Nanobody variants against the bacterial ribonuclease VapC

The starting design is a 122-residue nanobody (VHH) that sits against a mostly helical surface of its target, the bacterial ribonuclease VapC. Nothing here is measured in a lab: the structures are computed, and so is the effect of each mutation.

Target sequence: MILLDTSLLIDCLTGPKRSAPAVRRAIEQGERIVLCTLVLYEWLRGPRTPAELLAQEALFPRNSALDFGPEEAATAARLYRAVPRSRGRELDLAIAATAISMDARLWTLNQEDFRDVPELHLESPH

Starting design: EVQLLESGGGEVQPGGSLRLSCAASGFTFSRAGMSWYRQAPGKQREWVSVISTGGRTTYAESVKGRFTISRDNAKNTLYLQMSSLRAEDTAVYYCTSIHFYPGMALDYTEYWGQGTLVTVKP

Structure prediction before any mutation:
């Protein structure tokens, strides 16, 4: 299972779509690719077009998005205490906690934002 | 040839209602995503709502709870029911169709109608 963070989702579906080939290859290889509700929140609050919203729903349906529940909350709190400079990183740590809880590999363009997070399976799609 | 023809625009009082229609032809309507955009004078076009082939809907925050997008695949018609209209809803409203190429939904072509004017009196 691959969880996309917001940076990867944007780079896949908007503008030059530079991450689209890697996501296409993973889907063709049978990988399950999902969003979490926190990534969906960041996506929906941004400047999206109807075509981008339709593409996101076709590839990564909201009804398959991973929830942020009590287990994720406990994990995110543990990560908050474990990483340096955790203030201002709350959303990233919650996304990471969701990936850890689901044993998902996190795909991101912002490797440095997650490199120090313990237990996280961090990957670049490149 | 793809054709999209909007109708139902006009003048309305604040708090009033209008129903816009978009008659579609030249493509398999049930296989296209459909949307509404609007453009107020001197402003950039902004999306209003989108409806998938499967009927899932998404709304811009400024219209959520007041506007309802729907489609009738038997009549090849897209609708926008507008209620609780405000002065800031004054715009030309455009129907669009979104056609994804076979395979992944990453490549698409978008077609536009000519628009219908909605004026909400001050």
């Amino acid at each position: 299972m691959i969880l996309l963070d917001t940076s990867l989702l944007i780079d896949c579906l908007t503008g030059p779509k530079r991450s689209a080939p890697a996501v296409r290859r993973a889907i063709e290889q049978g990988e399950r690719i999902v969003l979490c509700t926190l990534v969906l929140y960041e996506w929906l609050r941004g400047p999206r077009t109807p075509a981008e919203l339709l593409a996101q729903e076709a590839l990564f349906p909201r009804n398959s998005a991973l929830d942020f529940g009590p287990e994720e909350a406990a994990t995110a709190a543990r990560l908050y205490r474990a990483v340096p400079r955790s203030r201002g990183r709350e959303l990233d740590l919650a996304i990471a906690a969701t990936a850890i809880s689901m044993d998902a590999r996190l795909w991101t363009l912002n490797q440095e934002d997650f490199r120090d997070v313990p237990e996280l399976h961090l990957e670049s799609p490149h | 040839e793809v054709q999209l023809l909007e109708s139902g625009g006009g003048e309305v009082q604040p708090g009033g209602s209008l129903r816009l229609s978009c008659a579609a032809s030249g493509f398999t309507f049930s296989r296209a995503g459909m949307s509404w955009y609007r453009q107020a004078p001197g402003k950039q076009r902004e999306w209003v709502s989108v409806i998938s082939t499967g009927g899932r809907t998404t709304y811009a925050e400024s219209v959520k709870g007041r506007f309802t997008i729907s489609r009738d695949n038997a009549k090849n018609t897209l609708y926008l029911q507008m209620s609780s209209l405000r002065a800031e809803d004054t715009a030309v409203y455009y129907c669009t169709s979104i056609h994804f190429y076979p395979g992944m939904a990453l490549d698409y072509t978008e077609y536009w109608g000519q628009g219908t004017l909605v004026t909400v009196k001050p």

Residues are numbered sequentially along each chain, not by an antibody scheme. The binder's S35, Y37, W47 and V50 gather around target P50, and W47 also hydrogen-bonds to the backbone of target R48. In CDR2, R56 forms a salt bridge with target E57, and T58 hydrogen-bonds to target R62. In CDR3, I98, F100 and Y108 together cover target P50, A51, L54 and A55, while M104 and L106 reach target A20, R24 and L59.

Each variant is made from the best design so far, called the template, and is compared with it.

1. Is the F100W variant predicted to bind worse than the template? Yes, far worse. In CDR3, F100 lies against target L54 and A55, whereas the tryptophan variant cannot be placed reliably on the target. Both side chains are aromatic, so the likely difficulty is fitting the larger double ring against this helix. F100 stays.

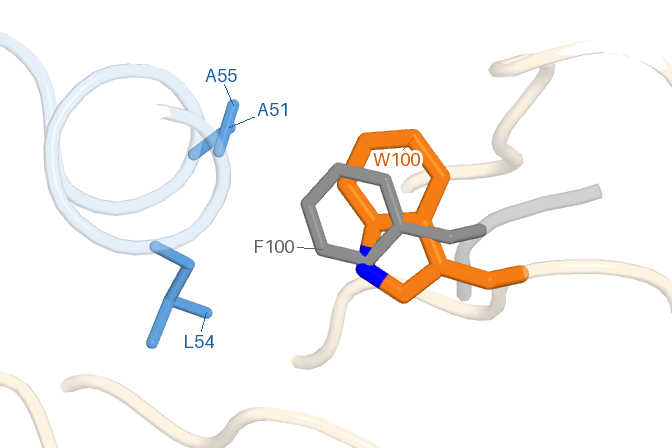
F100W laid onto the template's pose near target A51, L54 and A55, with the old side chain gray, the new one orange and target residues blue. Each close-up shows one of several predicted models, with close polar atoms joined by dashes; only those that persist from model to model count as bonds in the text.

2. Does G33Y give the binder better predicted affinity than the template has? No, much poorer affinity. G33 in CDR1 only grazes target L54, and with tyrosine there no dependable complex emerges. Glycine has no side chain, so its slight contact may mark a tight spot with no room for a ring.

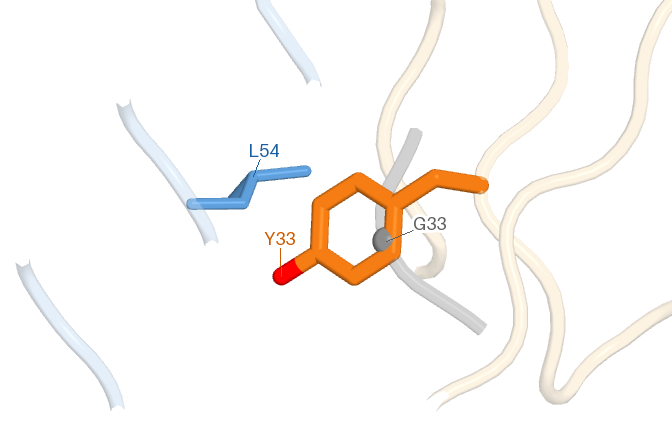
G33Y shown with target L54.

3. Is it true that V50Y would impair recognition of the target? True, and severely, in the prediction. V50 in CDR2 nestles against target P50, L53 and L54, a nonpolar patch suited to a compact aliphatic group. The tyrosine variant has no well-defined placement, plausibly because its ring and hydroxyl cannot fit in that space.

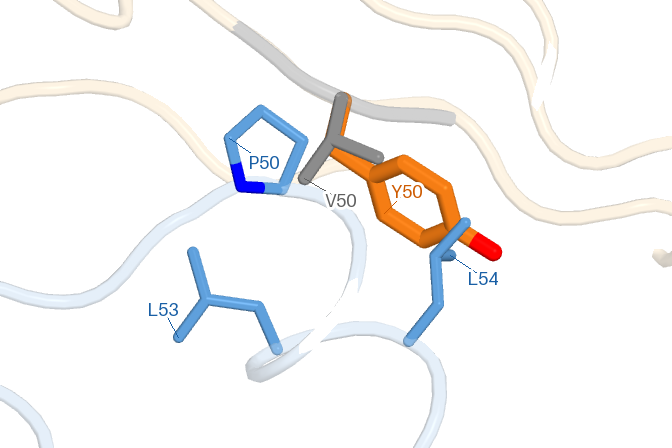
V50Y laid onto the template's pose, with target P50, L53 and L54.

4. Is predicted binding increased, decreased or unchanged by G33A? Greatly decreased. Alanine adds just a methyl group where the binder's G33 brushes target L54, yet the bound arrangement becomes uncertain, as it does with tyrosine. Either the gap is extremely narrow, or CDR1 needs a backbone shape that glycine adopts most easily.

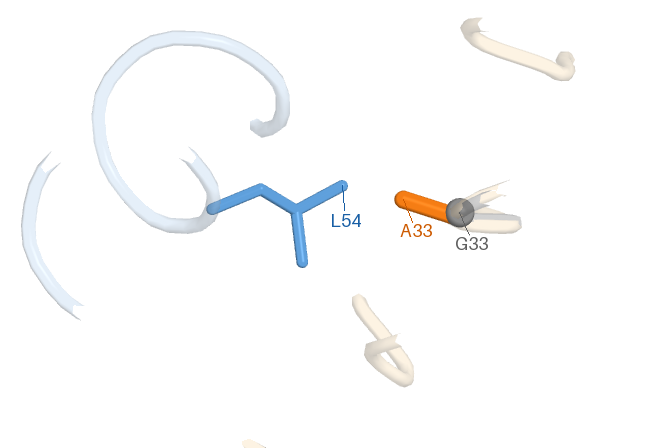
G33A laid onto the template's pose, beside target L54.

5. Would D107Y be a gain or a loss for modelled binding? A loss. D107 in CDR3 makes only marginal contact with target R24, and the variant's placement is too uncertain to read new contacts. Removing a negative charge near an arginine may cost some attraction, though so faint a contact does not settle the cause.

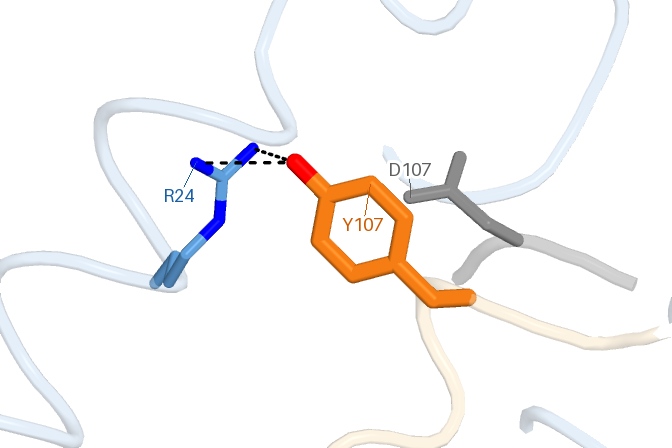
D107Y shown with target R24.

6. As a best estimate, does Y108M strengthen, weaken or preserve binding? It weakens binding sharply, by this prediction. The binder's Y108 rests on target A51, while the methionine variant yields no trustworthy complex. A flat, rigid ring may cover the small alanine, or brace CDR3, in a way that a flexible chain cannot.

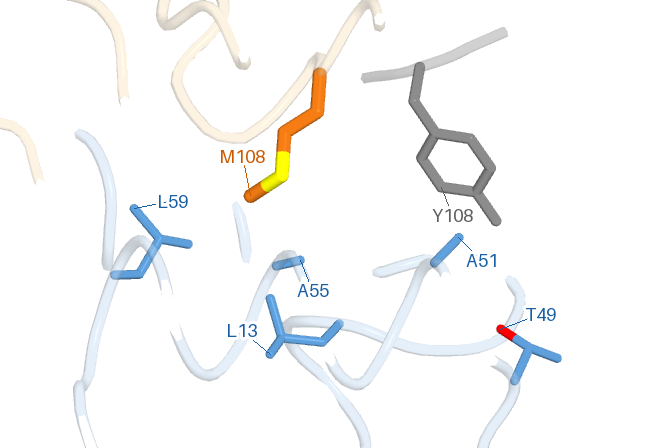
Y108M shown with target L13, T49, A51, A55 and L59.

7. Is the S52R variant expected to bind worse than the template? Yes, by a wide margin. S52 in CDR2 sits at the edge of contact with target L54, and with arginine the binder finds no convincing position. A long, charged group may be hard to accommodate beside that leucine. The starting design remains the template.

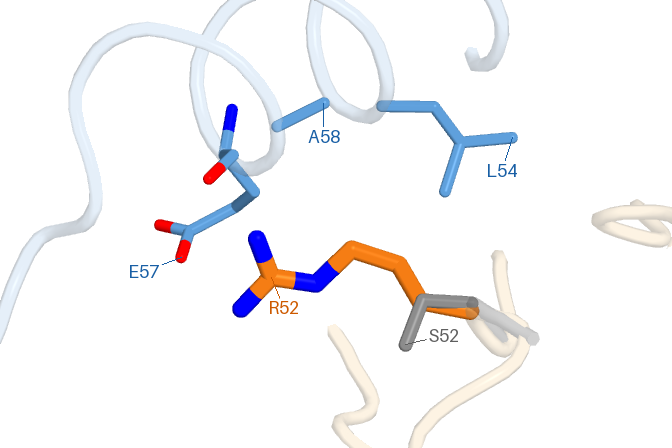
S52R laid onto the template's pose, with target L54, E57 and A58.

8. Does L106F give better predicted affinity than the template has? Yes, better affinity. L106 in CDR3 touches target A20 and L59. Phenylalanine keeps both and also reaches target C12, L13, V23 and R24, which suggests that it fills a largely hydrophobic hollow more completely. Nearby, binder M104 gains contact with target I27 and E28, while binder T58 trades its hydrogen bond to target R62 for contact with target L53. L106F joins the template.

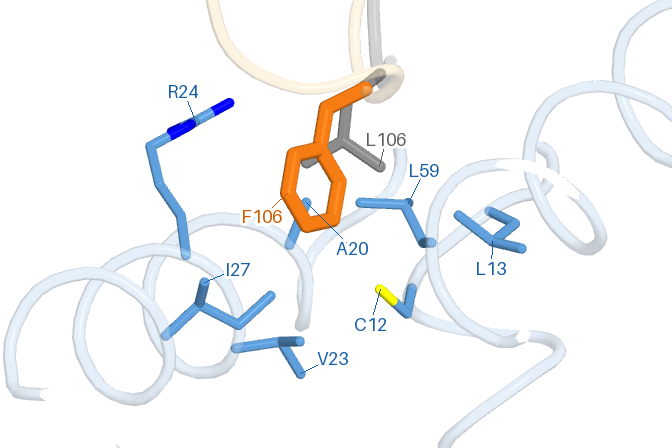
L106F shown with target C12, L13, A20, V23, R24, I27 and L59.

9. Is it true that M104S would impair recognition? Not true; predicted recognition stays about steady. The binder's M104 lies along target R24, I27 and E28, whereas serine scarcely reaches R24, and binder A105 also loses contact with target A55. These contacts apparently contribute little, perhaps because holding a flexible methionine still offsets its benefit. The template keeps M104.

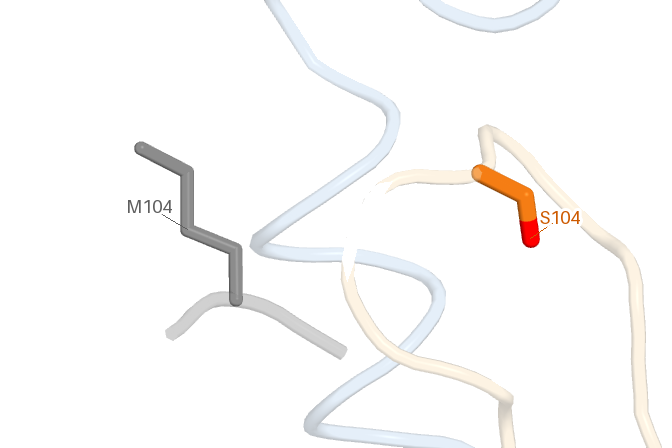
M104S with the template laid onto the variant's pose and no target residue close enough to draw.

10. Should modelled binding after V50L be classed as increased, decreased or unchanged? Decreased. In this template, binder V50 touches target P50 and L54, and leucine adds target L53. However, binder S35 and Y37 come away from target P50, and binder W47 loses its hydrogen bond to the target R48 backbone. The longer side chain seems to prop the surfaces apart, which fits the result with tyrosine.

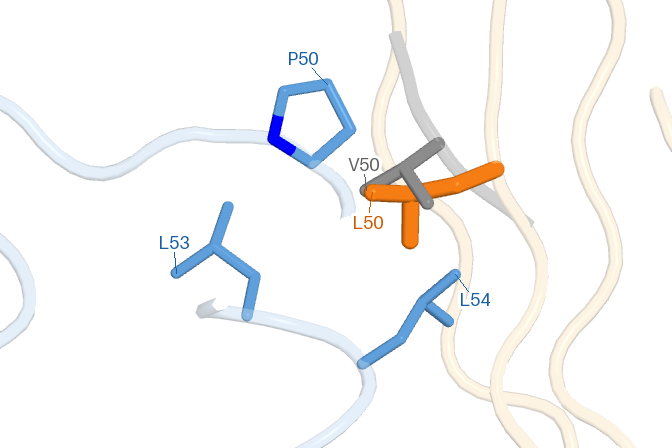
V50L shown with target P50, L53 and L54.

11. Would R56V be a gain or a loss for predicted binding? A gain. The binder's R56 forms a salt bridge with target E57 but also sits close to the positive charge of target R62. Valine touches both without carrying a charge. Binder T58 regains its hydrogen bond to target R62, while binder D107 loses a salt bridge that it makes to target R24 in the template. Relief from repulsion may outweigh the lost ion pairs. R56V is carried forward.

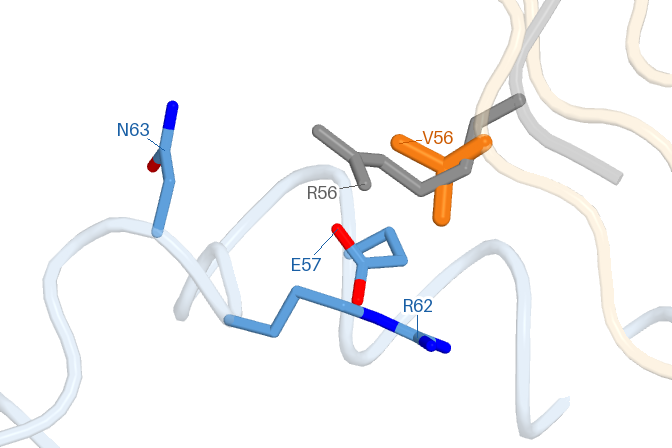
R56V shown with target E57, R62 and N63.

12. Is S52F estimated to strengthen, weaken or preserve binding? It roughly preserves it, by this prediction. Where the binder's serine skims target L54, phenylalanine meets target L53, L54 and E57, and the binder shifts. Its I98 gains target A55, and its F100 gains target A58 and L59. In exchange, its S35 leaves target P50, and its W47 loses both target L53 and the bond to target R48. Unlike arginine, the neutral ring is tolerated, but gains and losses seem to cancel. S52 stays.

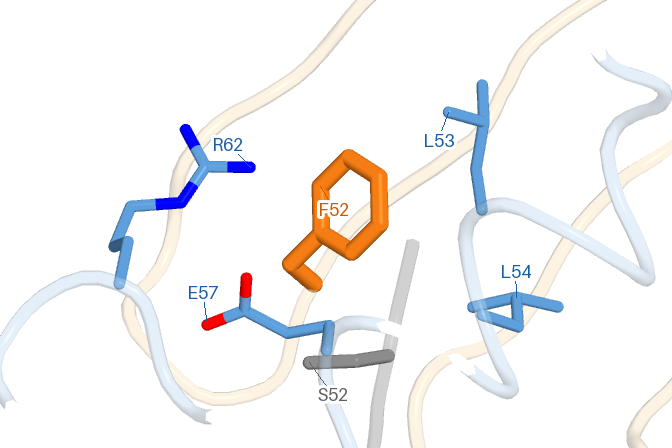
S52F shown with target L53, L54, E57 and R62.

13. Is the T58R variant predicted to bind worse than the template? Yes, far worse. The binder's T58 touches target L53 and hydrogen-bonds to target R62; arginine keeps only the L53 contact. Binder W47 also loses its bond to target R48, and binder V50 parts from target L53. A positive charge near target R62 probably adds repulsion to these losses.

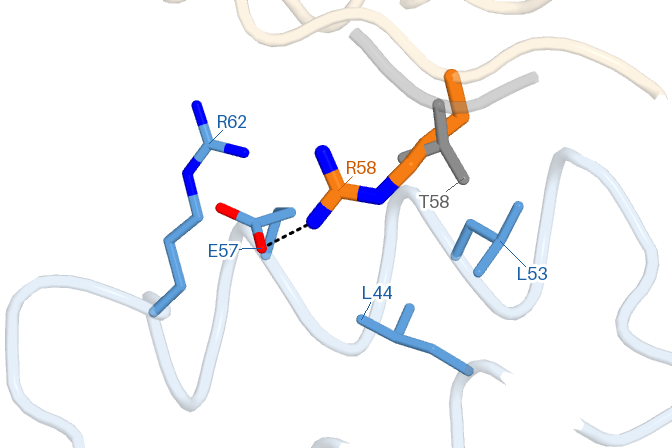
T58R shown with target L44, L53, E57 and R62.

14. Does T58I give better computed affinity than the template has? No, poorer affinity. Isoleucine retains the contact with target L53 but has no hydroxyl to bond with target R62, and binder V56 loses touch with that arginine too. The mutation appears to give up a polar interaction without covering any new surface in return.

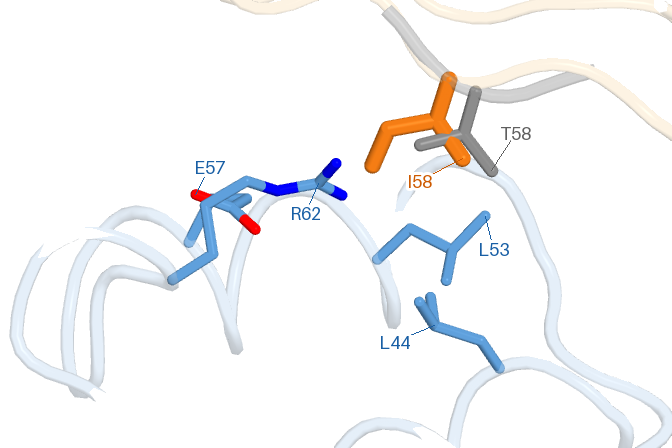
T58I shown with target L44, L53, E57 and R62.

15. Is it true that G33V would impair recognition? True; predicted recognition is badly impaired. The light touch of binder G33 on target L54 gives way to a complex that cannot be modelled with confidence. Valine fares like alanine and tyrosine, even in an improved template, supporting the inference that this position needs glycine.

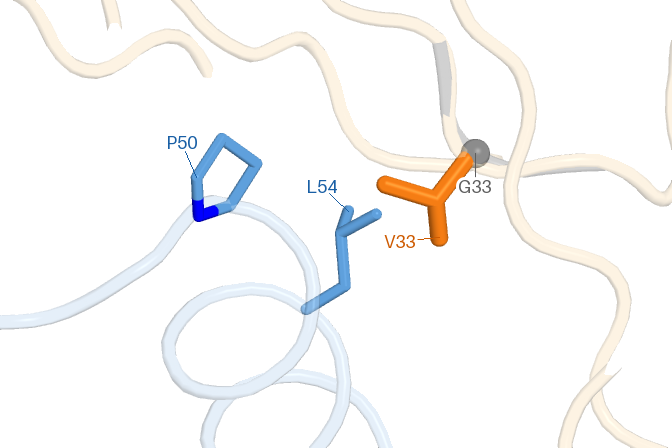
G33V laid onto the template's pose, with target P50 and L54.

16. Does T58W leave predicted binding increased, decreased or unchanged? Increased. Tryptophan gives up threonine's hydrogen bond to target R62 but spreads from target L53 onto L54 and E57. Binder D107 regains its salt bridge with target R24, although binder V50 loses target L53. Arginine and isoleucine forfeit the same hydrogen bond without reaching new residues, so the broad ring probably repays that cost with added packing. T58W enters the template.

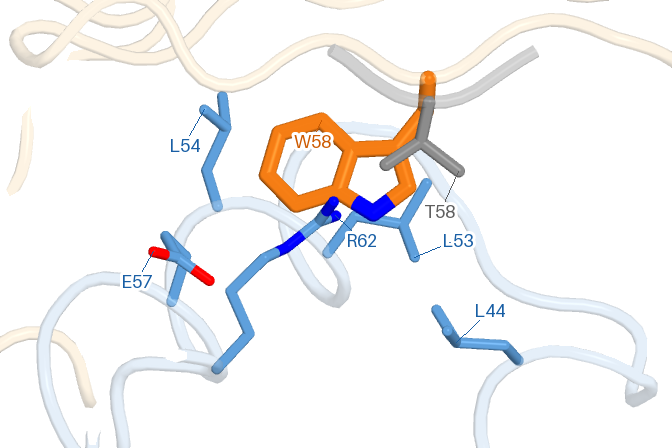
T58W shown with target L44, L53, L54, E57 and R62.

17. Would A105P be a gain or a loss for expected binding? Neither one. The binder's A105 touches target A55 and L59; proline adds target A58, and binder M104 picks up target L59. Against that, binder F106 loses target V23 and a backbone hydrogen bond to target K17, and binder D107 loses its salt bridge with target R24. Proline seems to reshape the loop for no net benefit, and A105 stays.

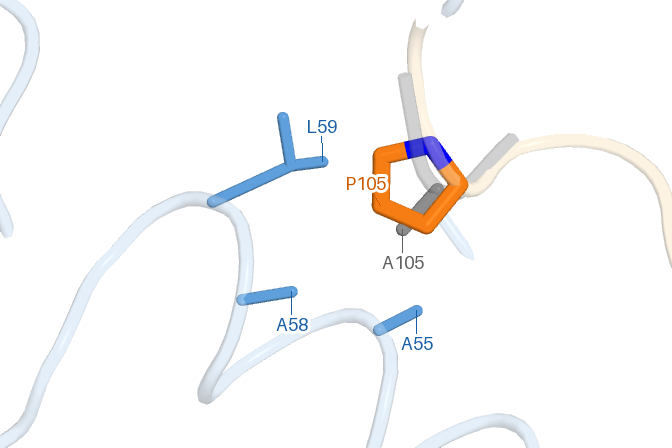
A105P shown with target A55, A58 and L59.

The best design overall is L106F+R56V+T58W. It is predicted to bind far better than the starting design, and its interface is modelled with confidence.

Final design: EVQLLESGGGEVQPGGSLRLSCAASGFTFSRAGMSWYRQAPGKQREWVSVISTGGVTWYAESVKGRFTISRDNAKNTLYLQMSSLRAEDTAVYYCTSIHFYPGMAFDYTEYWGQGTLVTVKP

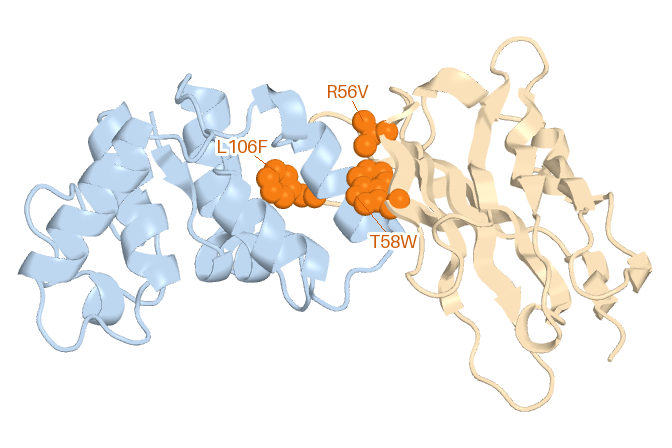
The whole final complex, with the target pale blue, the binder pale orange and the side chains of L106F+R56V+T58W as orange spheres.

Against this target, the predictions favor a binder that covers two neighboring, largely nonpolar areas. One is the hollow lined by target C12, L13, A20, V23 and L59, which suits phenylalanine at binder position 106. The other is the helix beginning at target P50. There the predictions favor a broad tryptophan at binder position 58, a compact valine at 50, and the existing rings of F100 and Y108. Binder S35, Y37, W47 and I98 surround target P50, with W47 bonded to the target R48 backbone, though none of these binder residues is itself varied.

Near target E57 and R62, the predictions prefer an uncharged valine to arginine at binder position 56, and near target R24 they prefer aspartate to tyrosine at 107. Binder positions 104 and 105 tolerate the mutations tried, without gain. The predictions argue against replacing the binder's G33, enlarging its V50 or F100, and placing arginine at its positions 52, 56 or 58. Added bulk appears to help where it reaches new target surface while leaving the grip around target P50 intact.